# Editing a minibinder against an ACT domain-containing protein

An arginine, long, flexible and positively charged, sits on a helix of our target, one turn from a second arginine. The target is an ACT domain-containing protein from Rubritalea, and the sequence here may be just one of its domains.

Target sequence: MENVLVKKEGEPVKQFSVMLQNRAGALGSLVRLVRSAKVEIIGISIQDSRDATIVRMLVTDPDIVFCLFAEKGIPYTICQMVVIGLRESGIGLAACLEALMAAETNVDFAYSLMAHPDRQSLVAMHLEDYSFGIDVLNRAGFKVLYQEDLSR

Starting minibinder, 79 residues: SAEAFIRAYRILQKEMNDPFQIALNILAQFAGDDDDDDDDDDDEPLTDEEIDRLFDLAQNRDPAGLEDELKRLAERLSQ

In silico complex, binder last:
Amino acid sequence: MENVLVKKEGEPVKQFSVMLQNRAGALGSLVRLVRSAKVEIIGISIQDSRDATIVRMLVTDPDIVFCLFAEKGIPYTICQMVVIGLRESGIGLAACLEALMAAETNVDFAYSLMAHPDRQSLVAMHLEDYSFGIDVLNRAGFKVLYQEDLSR
Amino acid sequence: SAEAFIRAYRILQKEMNDPFQIALNILAQFAGDDDDDDDDDDDEPLTDEEIDRLFDLAQNRDPAGLEDELKRLAERLSQ
């Protein structure tokens, strides 16, 4: 049973992390900058740091954001995120965590993405091993989303 | 291991139901409407100053302040 069903995997969902100074207007300016390039922010999360704010963003077109941040001299990092769709908020979450736990895959952090009345609830997760985590969740029957899916 | 499962479930459940996270995602969607036809008509629901204030509350991790401001703005917009 080495049939690893590799369903048409797309590009990994990319998360930008940007460190902002703790001052008025910093977050709003960052969001306006990204949206000024006609890029939508699909999800945003804030993590405290000792002297700064770390902003995590998922966007519809990471290549545009990459170029924009390089041109503006904005320091950032990128990591790969596992994004899954849950049919109803919270219902599939237990099954997702059970599959990851059974495979001994740790979830480093996670956050919800924008919910829409006509859309599934989406959860973005950072797993220790992206490729393995995708494989685990696909075999468990979860709908895994890729960067192309978020742009549509 | 039921205990590890319960702990991971509660972490993700909390993140999905966190009012602060929900408000932040909504705010990011509405900030800077993509109506780029022109800047005619000030029929936007929120002004740039109101949006910046909401983002500042989010950056300062003030979920109670963010919720209060959203309620106040919702009352203003409810005609």

Every structure and binding outcome below is a computed estimate, and none has been measured. Each mutant is made from the best design so far and compared with it. The starting design has no reliable predicted position on the target.

## D33P

The edit D33P puts a rigid proline at the start of the binder's aspartate-rich loop, where there are no dependable contacts to describe. What happens to predicted binding is that it stays about where it was. The mutant cannot be placed reliably either, so we keep the starting design.

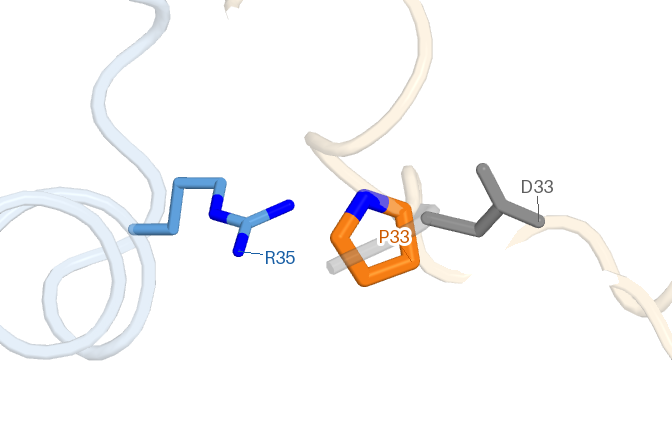
Binder edit D33P near target R35, with the old side chain in gray, the new one in orange and the target in blue. These views use one predicted model apiece and draw its polar contacts as dashes; the description keeps to bonds found in a majority of the models.

## L12N, E15V and N25L

L12N and E15V alter the binder's first helix, and N25L its second. None of the old residues has an established partner. Following these edits, the modelled complex is more stable, and all three are carried forward.

The binder now has a definite position. Its N12 hydrogen-bonds to the backbone of target A115, its V15 backbone bonds to target S89, and its L25 rests against target G43, L113 and M114. Leucine plausibly suits that nonpolar patch better than asparagine, although this mutant cannot divide the credit.

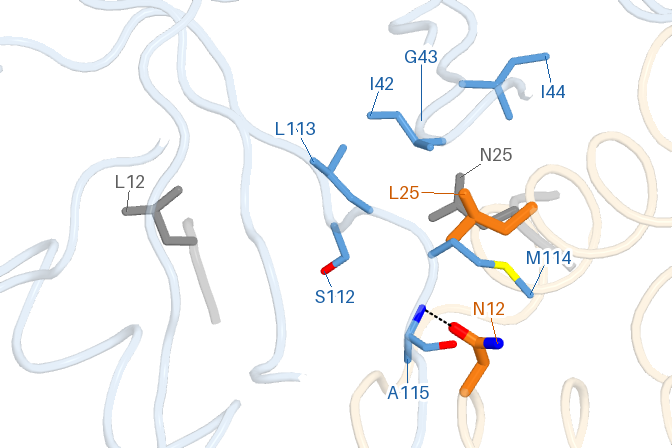
Binder edits N25L and L12N beside target I42 to I44 and S112 to A115.

## F55N

F55N replaces a phenylalanine in the binder's third helix that lies against target L27, G28, V31 and R32. The binder bearing F55N is predicted to stick far worse than the best design so far, and we discard it.

No convincing complex remains. Glycine has no side chain, so target G28 probably leaves a hollow that a broad, nonpolar ring covers well and a small amide does not.

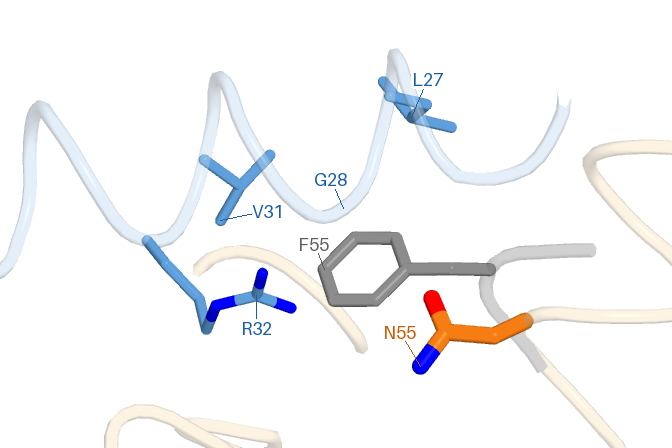
Binder edit F55N with target L27, G28, V31 and R32.

## D33F, D35P and A58M

In the binder's loop, D33F replaces a residue touching target S36, and D35P one without a consistent partner. A58M enlarges a third-helix residue that grazes target L27 and I46. As a result of these edits, much predicted affinity is lost, and none is kept.

The binder's placement becomes uncertain. Methionine may crowd the interface, or the loop may be distorted, but the light original contacts do not identify a cause.

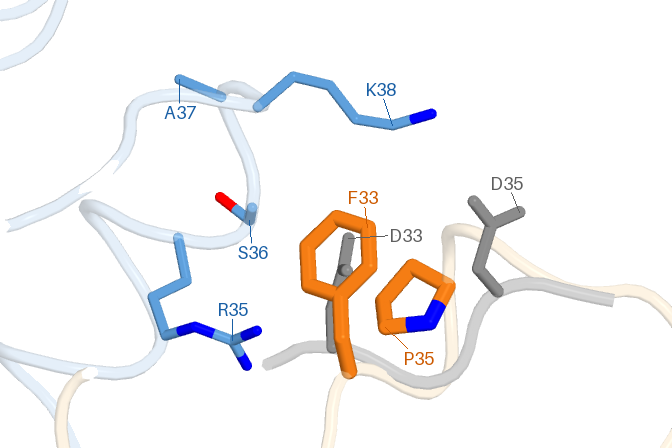
Binder edits D33F and D35P near target R35, S36, A37 and K38.

## N12L, D56E and Q59E

N12L removes the binder amide bonded to target A115. In the third helix, D56E lengthens a residue that brushes target G25. Q59E charges a residue that touches target L20 and L27 and bonds to the backbone of target R23, A26 and L27. Note on this trio: predicted binding goes down, so we leave it behind.

The model no longer settles on an arrangement. Leucine cannot make asparagine's side-chain hydrogen bond, which makes N12L a reasonable suspect, though the edits are not separated.

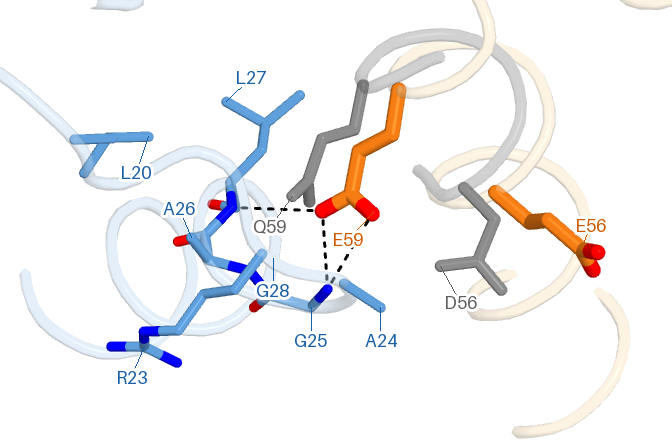
Binder edits Q59E and D56E beside target L20 and R23 to G28.

## R61G

Binder R61, in the loop after the third helix, lies against target D48, forms a salt bridge with it and hydrogen-bonds to target T53. What happens to computed binding with R61G is that it goes down, so arginine stays.

The mutant has no trustworthy docked position. Glycine supplies neither the charge nor the reach, and it may also loosen the loop.

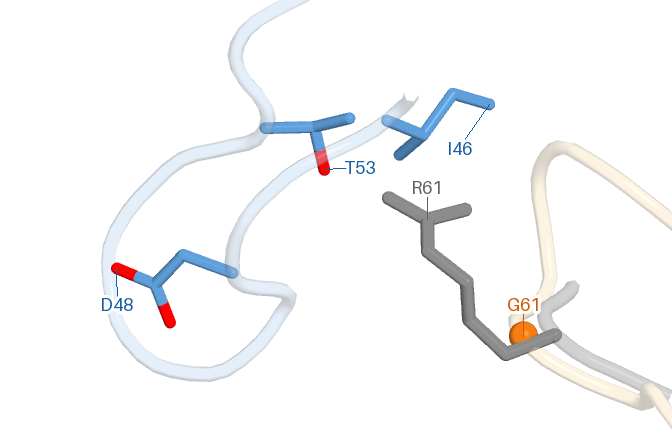
Binder edit R61G with target I46, D48 and T53.

## M16V, Q29K and Q59E

M16V shortens a binder loop residue touching target S112. Q29K changes a second-helix residue that meets target M114 and bonds through its backbone to target R35. Q59E again replaces the glutamine beside target L20, R23, A26 and L27. Following these edits, the complex is predicted to be more stable, and the mutant becomes the best design so far.

Binder V16 and K29 retain the old contacts, and K29 adds a salt bridge to target E40. Binder E59 bonds to the backbone of target G25, A26 and L27, at the start of a helix, where free backbone NH groups typically welcome a carboxylate. Either charge could help, and Q59E was evidently not enough by itself to spoil a design. Elsewhere, binder I11 leaves target P117, binder L25 leaves target G43, and binder R61 nestles less closely against target D48.

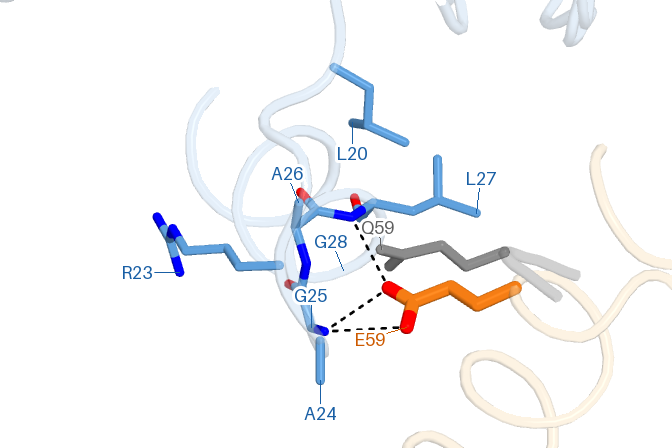
Binder edit Q59E beside target L20 and R23 to G28.

## F20V, K29A and G32P

F20V shrinks a second-helix binder residue touching target I46, and K29A removes the lysine that reaches target E40 and M114. G32P replaces a loop glycine whose backbone bonds to target R35. The binder bearing these edits is expected to stick worse than the best design so far, and we set it aside.

Binder V20 has no consistent partner, A29 keeps only its backbone bond to target R35, and P32 merely skims target R32 and R35. Binder I11 regains target P117, but that apparently cannot offset losses at all three edited positions.

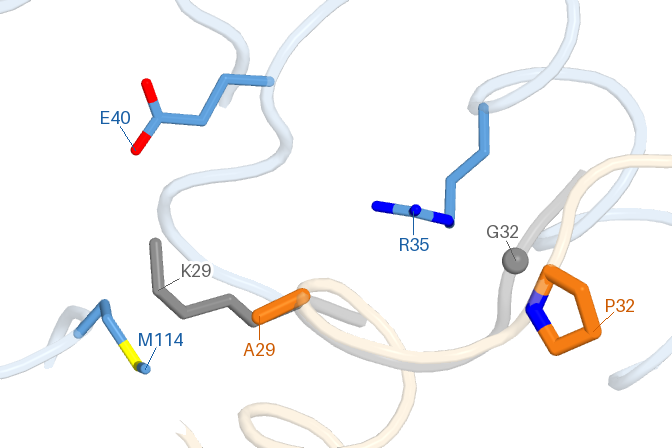
Binder edits K29A and G32P with target R35, E40 and M114.

## F55H

F55H puts a different ring where binder F55 covers target L27, G28, V31 and R32. As a result of F55H, a great deal of modelled affinity is lost, and phenylalanine stays.

The complex can no longer be predicted with confidence. Histidine, like asparagine, is smaller and more polar than phenylalanine, so this patch seems to need nonpolar bulk, and a ring alone is not enough.

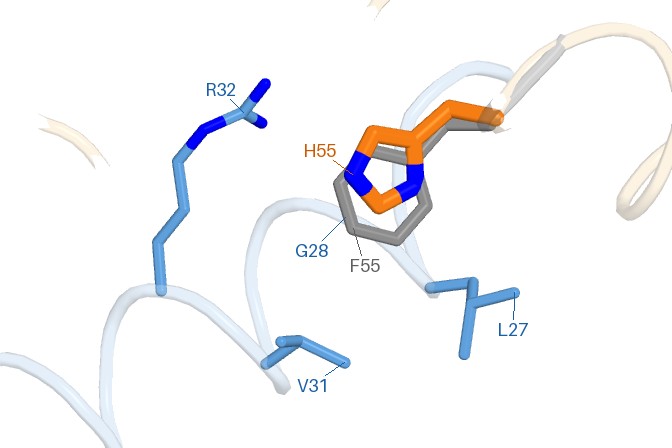
Binder edit F55H with target L27, G28, V31 and R32.

## I11A

I11A trims a residue in the binder's first helix that touches target A115. Note on I11A: predicted binding goes up, and we carry the edit forward.

The smaller A11 reaches more of the target, meeting A115, H116 and P117. The likely explanation is that the branched isoleucine holds this loop away, while a methyl group lets it approach.

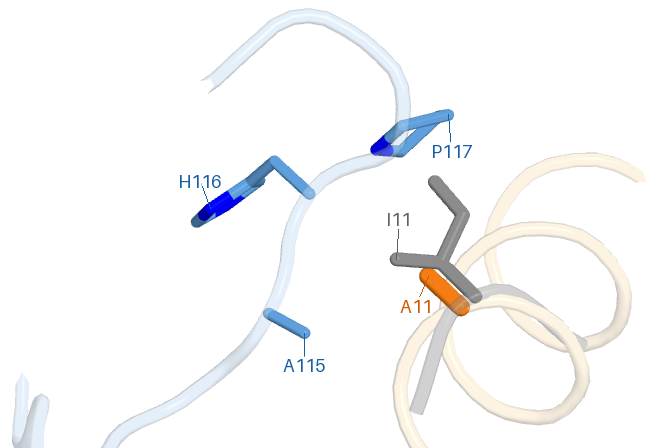
Binder edit I11A beside target A115, H116 and P117.

## L25H, A31V and E59Q

L25H replaces the binder leucine against target L113 and M114. A31V enlarges a loop residue whose backbone bonds to target R35, and E59Q neutralizes the glutamate bonded to target G25, A26 and L27. What happens to predicted binding is that it falls steeply, so none is kept.

No dependable binding mode emerges. Glutamine at binder position 59 was compatible with a defined complex earlier, so suspicion leans toward the polar H25 or the bulkier V31.

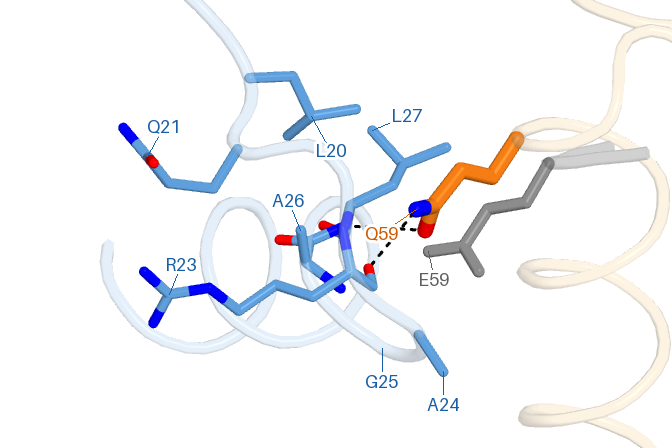
Binder edit E59Q with target L20, Q21 and R23 to L27.

## V15E

V15E restores the starting glutamate in the binder's first helix, where valine only lightly contacts target S112, A115 and S121. Following V15E, the computed complex is far less stable, and we retain valine.

The binder loses its defined position, which such faint contacts do not explain. Perhaps a charge is costly to bury here. This single edit does suggest that E15V contributed to the earlier gain.

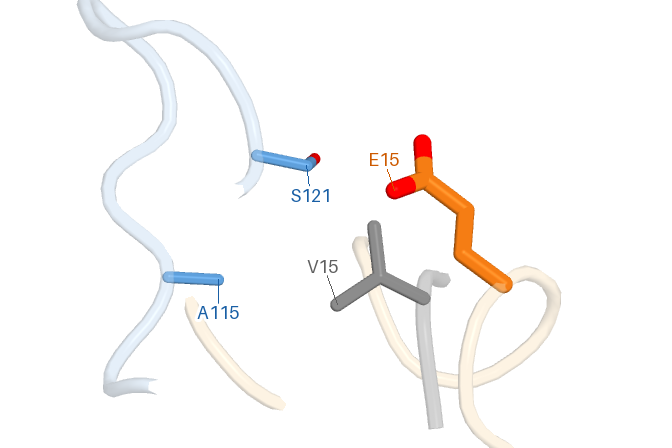
Binder edit V15E, laid onto the earlier design's pose, near target A115 and S121.

## L24H, L25Y and D35Y

L24H and L25Y replace neighboring leucines in the binder's second helix, the first touching target S45 and I46, the second target L113 and M114. D35Y changes a loop residue that grazes target K38. The binder bearing these edits is predicted to stick far worse than the best design so far, and it is dropped.

Its position cannot be pinned down. Rings with polar groups may fit poorly where the leucines sat, though D35Y could also contribute.

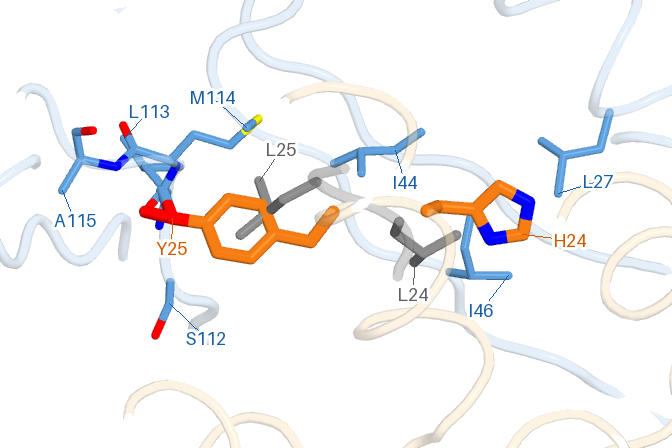
Binder edits L25Y and L24H among target L27, I44, I46 and S112 to A115.

## A31Y, A58E and E59T

A31Y enlarges the binder residue whose backbone bonds to target R35, and A58E charges one that brushes target L27. E59T shortens the side chain bonded to target G25, A26 and L27. As a result of these edits, expected affinity is lost by a wide margin, and we keep none.

The prediction offers no firm arrangement. Both alanine positions may be short of room, and threonine probably cannot reach the target backbone as glutamate does.

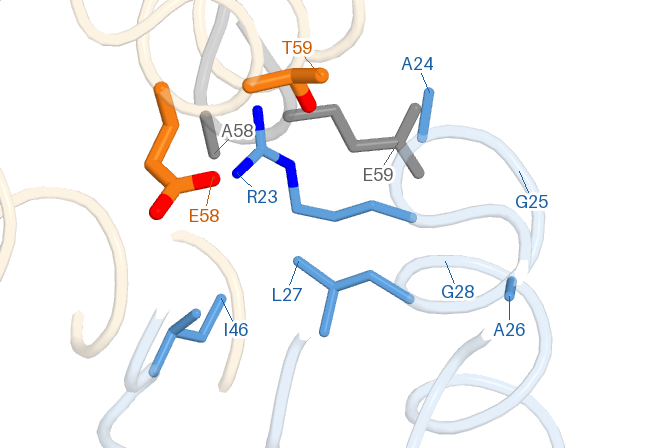
Binder edits E59T and A58E near target R23 to G28 and I46.

## Q21N

Binder Q21, in the second helix, hydrogen-bonds to the backbone of target I44, on a strand. Q21N keeps the amide but shortens the side chain by one carbon. Note on Q21N: modelled binding drops sharply, so glutamine stays.

The mutant finds no reliable placement. Hydrogen bonds demand close control of distance and angle, and asparagine likely falls short of the strand.

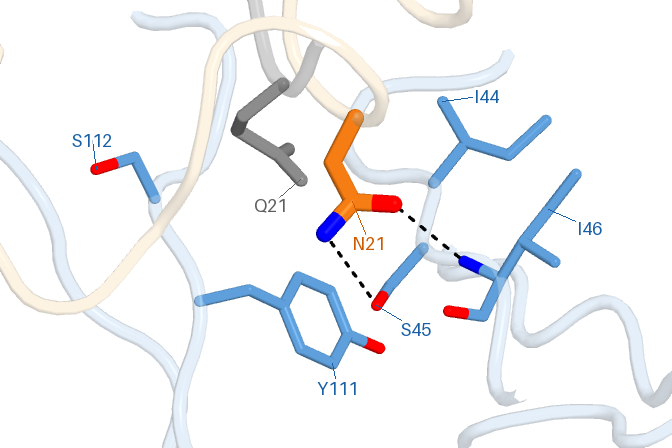
Binder edit Q21N with target I44, S45, I46, Y111 and S112.

## I51H

I51H changes a residue in the binder's third helix that makes only glancing contact with target R32. What happens to predicted binding with I51H is that it goes far down, and the edit is rejected.

H51 still grazes target R32, but binder L24 loses target S45 and binder A28 loses its backbone bond to target R35. The effect looks indirect: isoleucine may help hold the binder's own helices in position.

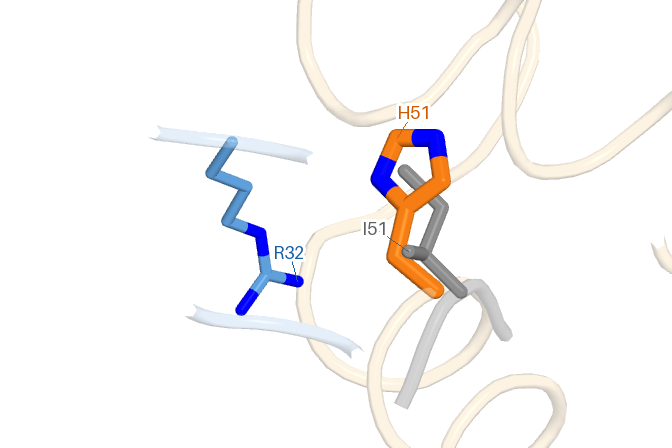
Binder edit I51H beside target R32.

## N12V, A28D and R61K

N12V removes the binder amide bonded to target A115. A28D charges a second-helix residue that touches target I41 and bonds through its backbone to target R35. R61K swaps the partner in the salt bridge with target D48. Following these edits, the predicted complex is much less stable, so all three are discarded.

The docking becomes uncertain. A lost hydrogen bond, a charge against isoleucine and lysine's shorter reach are all possible causes.

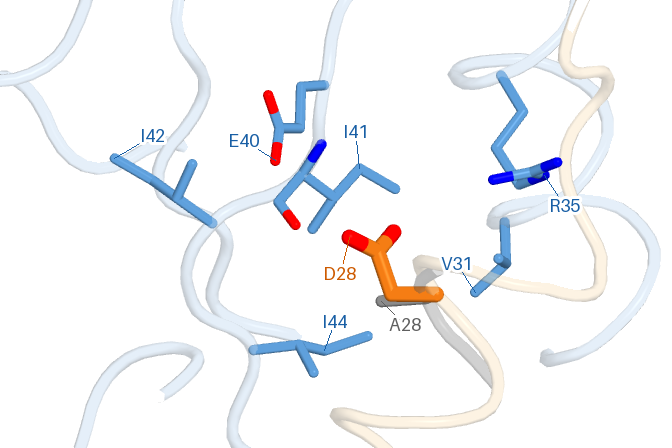
Binder edit A28D, laid onto the earlier design's pose, near target V31, R35, E40, I41, I42 and I44.

## A31G

A31G removes the methyl group from the binder loop residue whose backbone bonds to target R35. The binder bearing A31G is predicted to stick better than the best design so far, and the edit is kept.

The G31 backbone now bonds to target R32 instead, while binder L24 loses target S45. Glycine may let the chain turn more comfortably beside the arginines. That fits the poorer mutants with valine or tyrosine here, although both carried other edits.

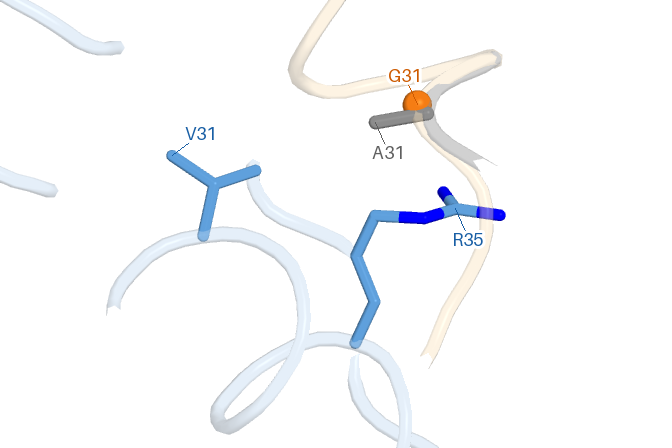
Binder edit A31G with target V31 and R35.

## What this target wants from a binder

The A31G mutant is the best design overall, with a confidently modelled interface and far better predicted binding than the start. It carries I11A, L12N, E15V, M16V, N25L, Q29K, A31G and Q59E.

Final sequence: SAEAFIRAYRANQKVVNDPFQIALLILAKFGGDDDDDDDDDDDEPLTDEEIDRLFDLAENRDPAGLEDELKRLAERLSQ

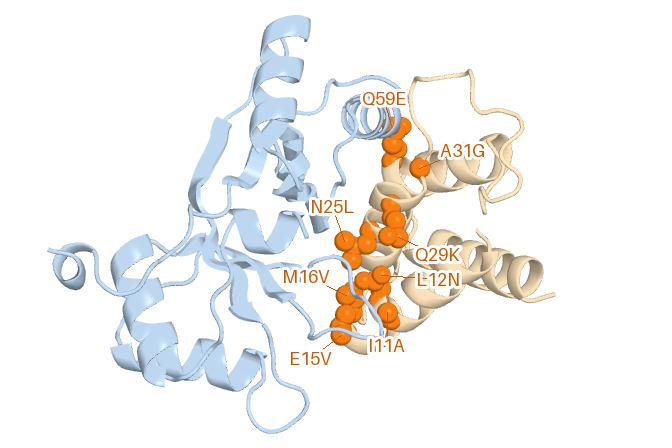
The final complex, with the target in pale blue, the binder in pale orange and side chains that differ from the start as orange spheres.

The predictions favor nonpolar side chains on the target's nonpolar patches. Binder F55 covers target L27, G28, V31 and R32, binder F20 and L24 meet target I46, and binder L25 meets target L113 and M114. Of these, only F55 is tested on its own.

They also favor polar groups of the proper length for the target's backbone: binder Q21 for target I44, binder N12 for target A115, and binder E59 for target G25 to L27. Salt bridges join binder R61 to target D48 and binder D52 to target R32.

Small residues are preferred at close approaches, with binder A11 against target A115 to P117 and binder G31 beside target R32. Target R35 is held by the binder's backbone at A28, K29 and G32.

The predictions argue against a smaller, polar residue at binder position 55, a shorter amide at 21 and loss of the arginine at 61. They also disfavor glutamate at 15 and histidine at 51, two positions that matter despite scarcely meeting the target.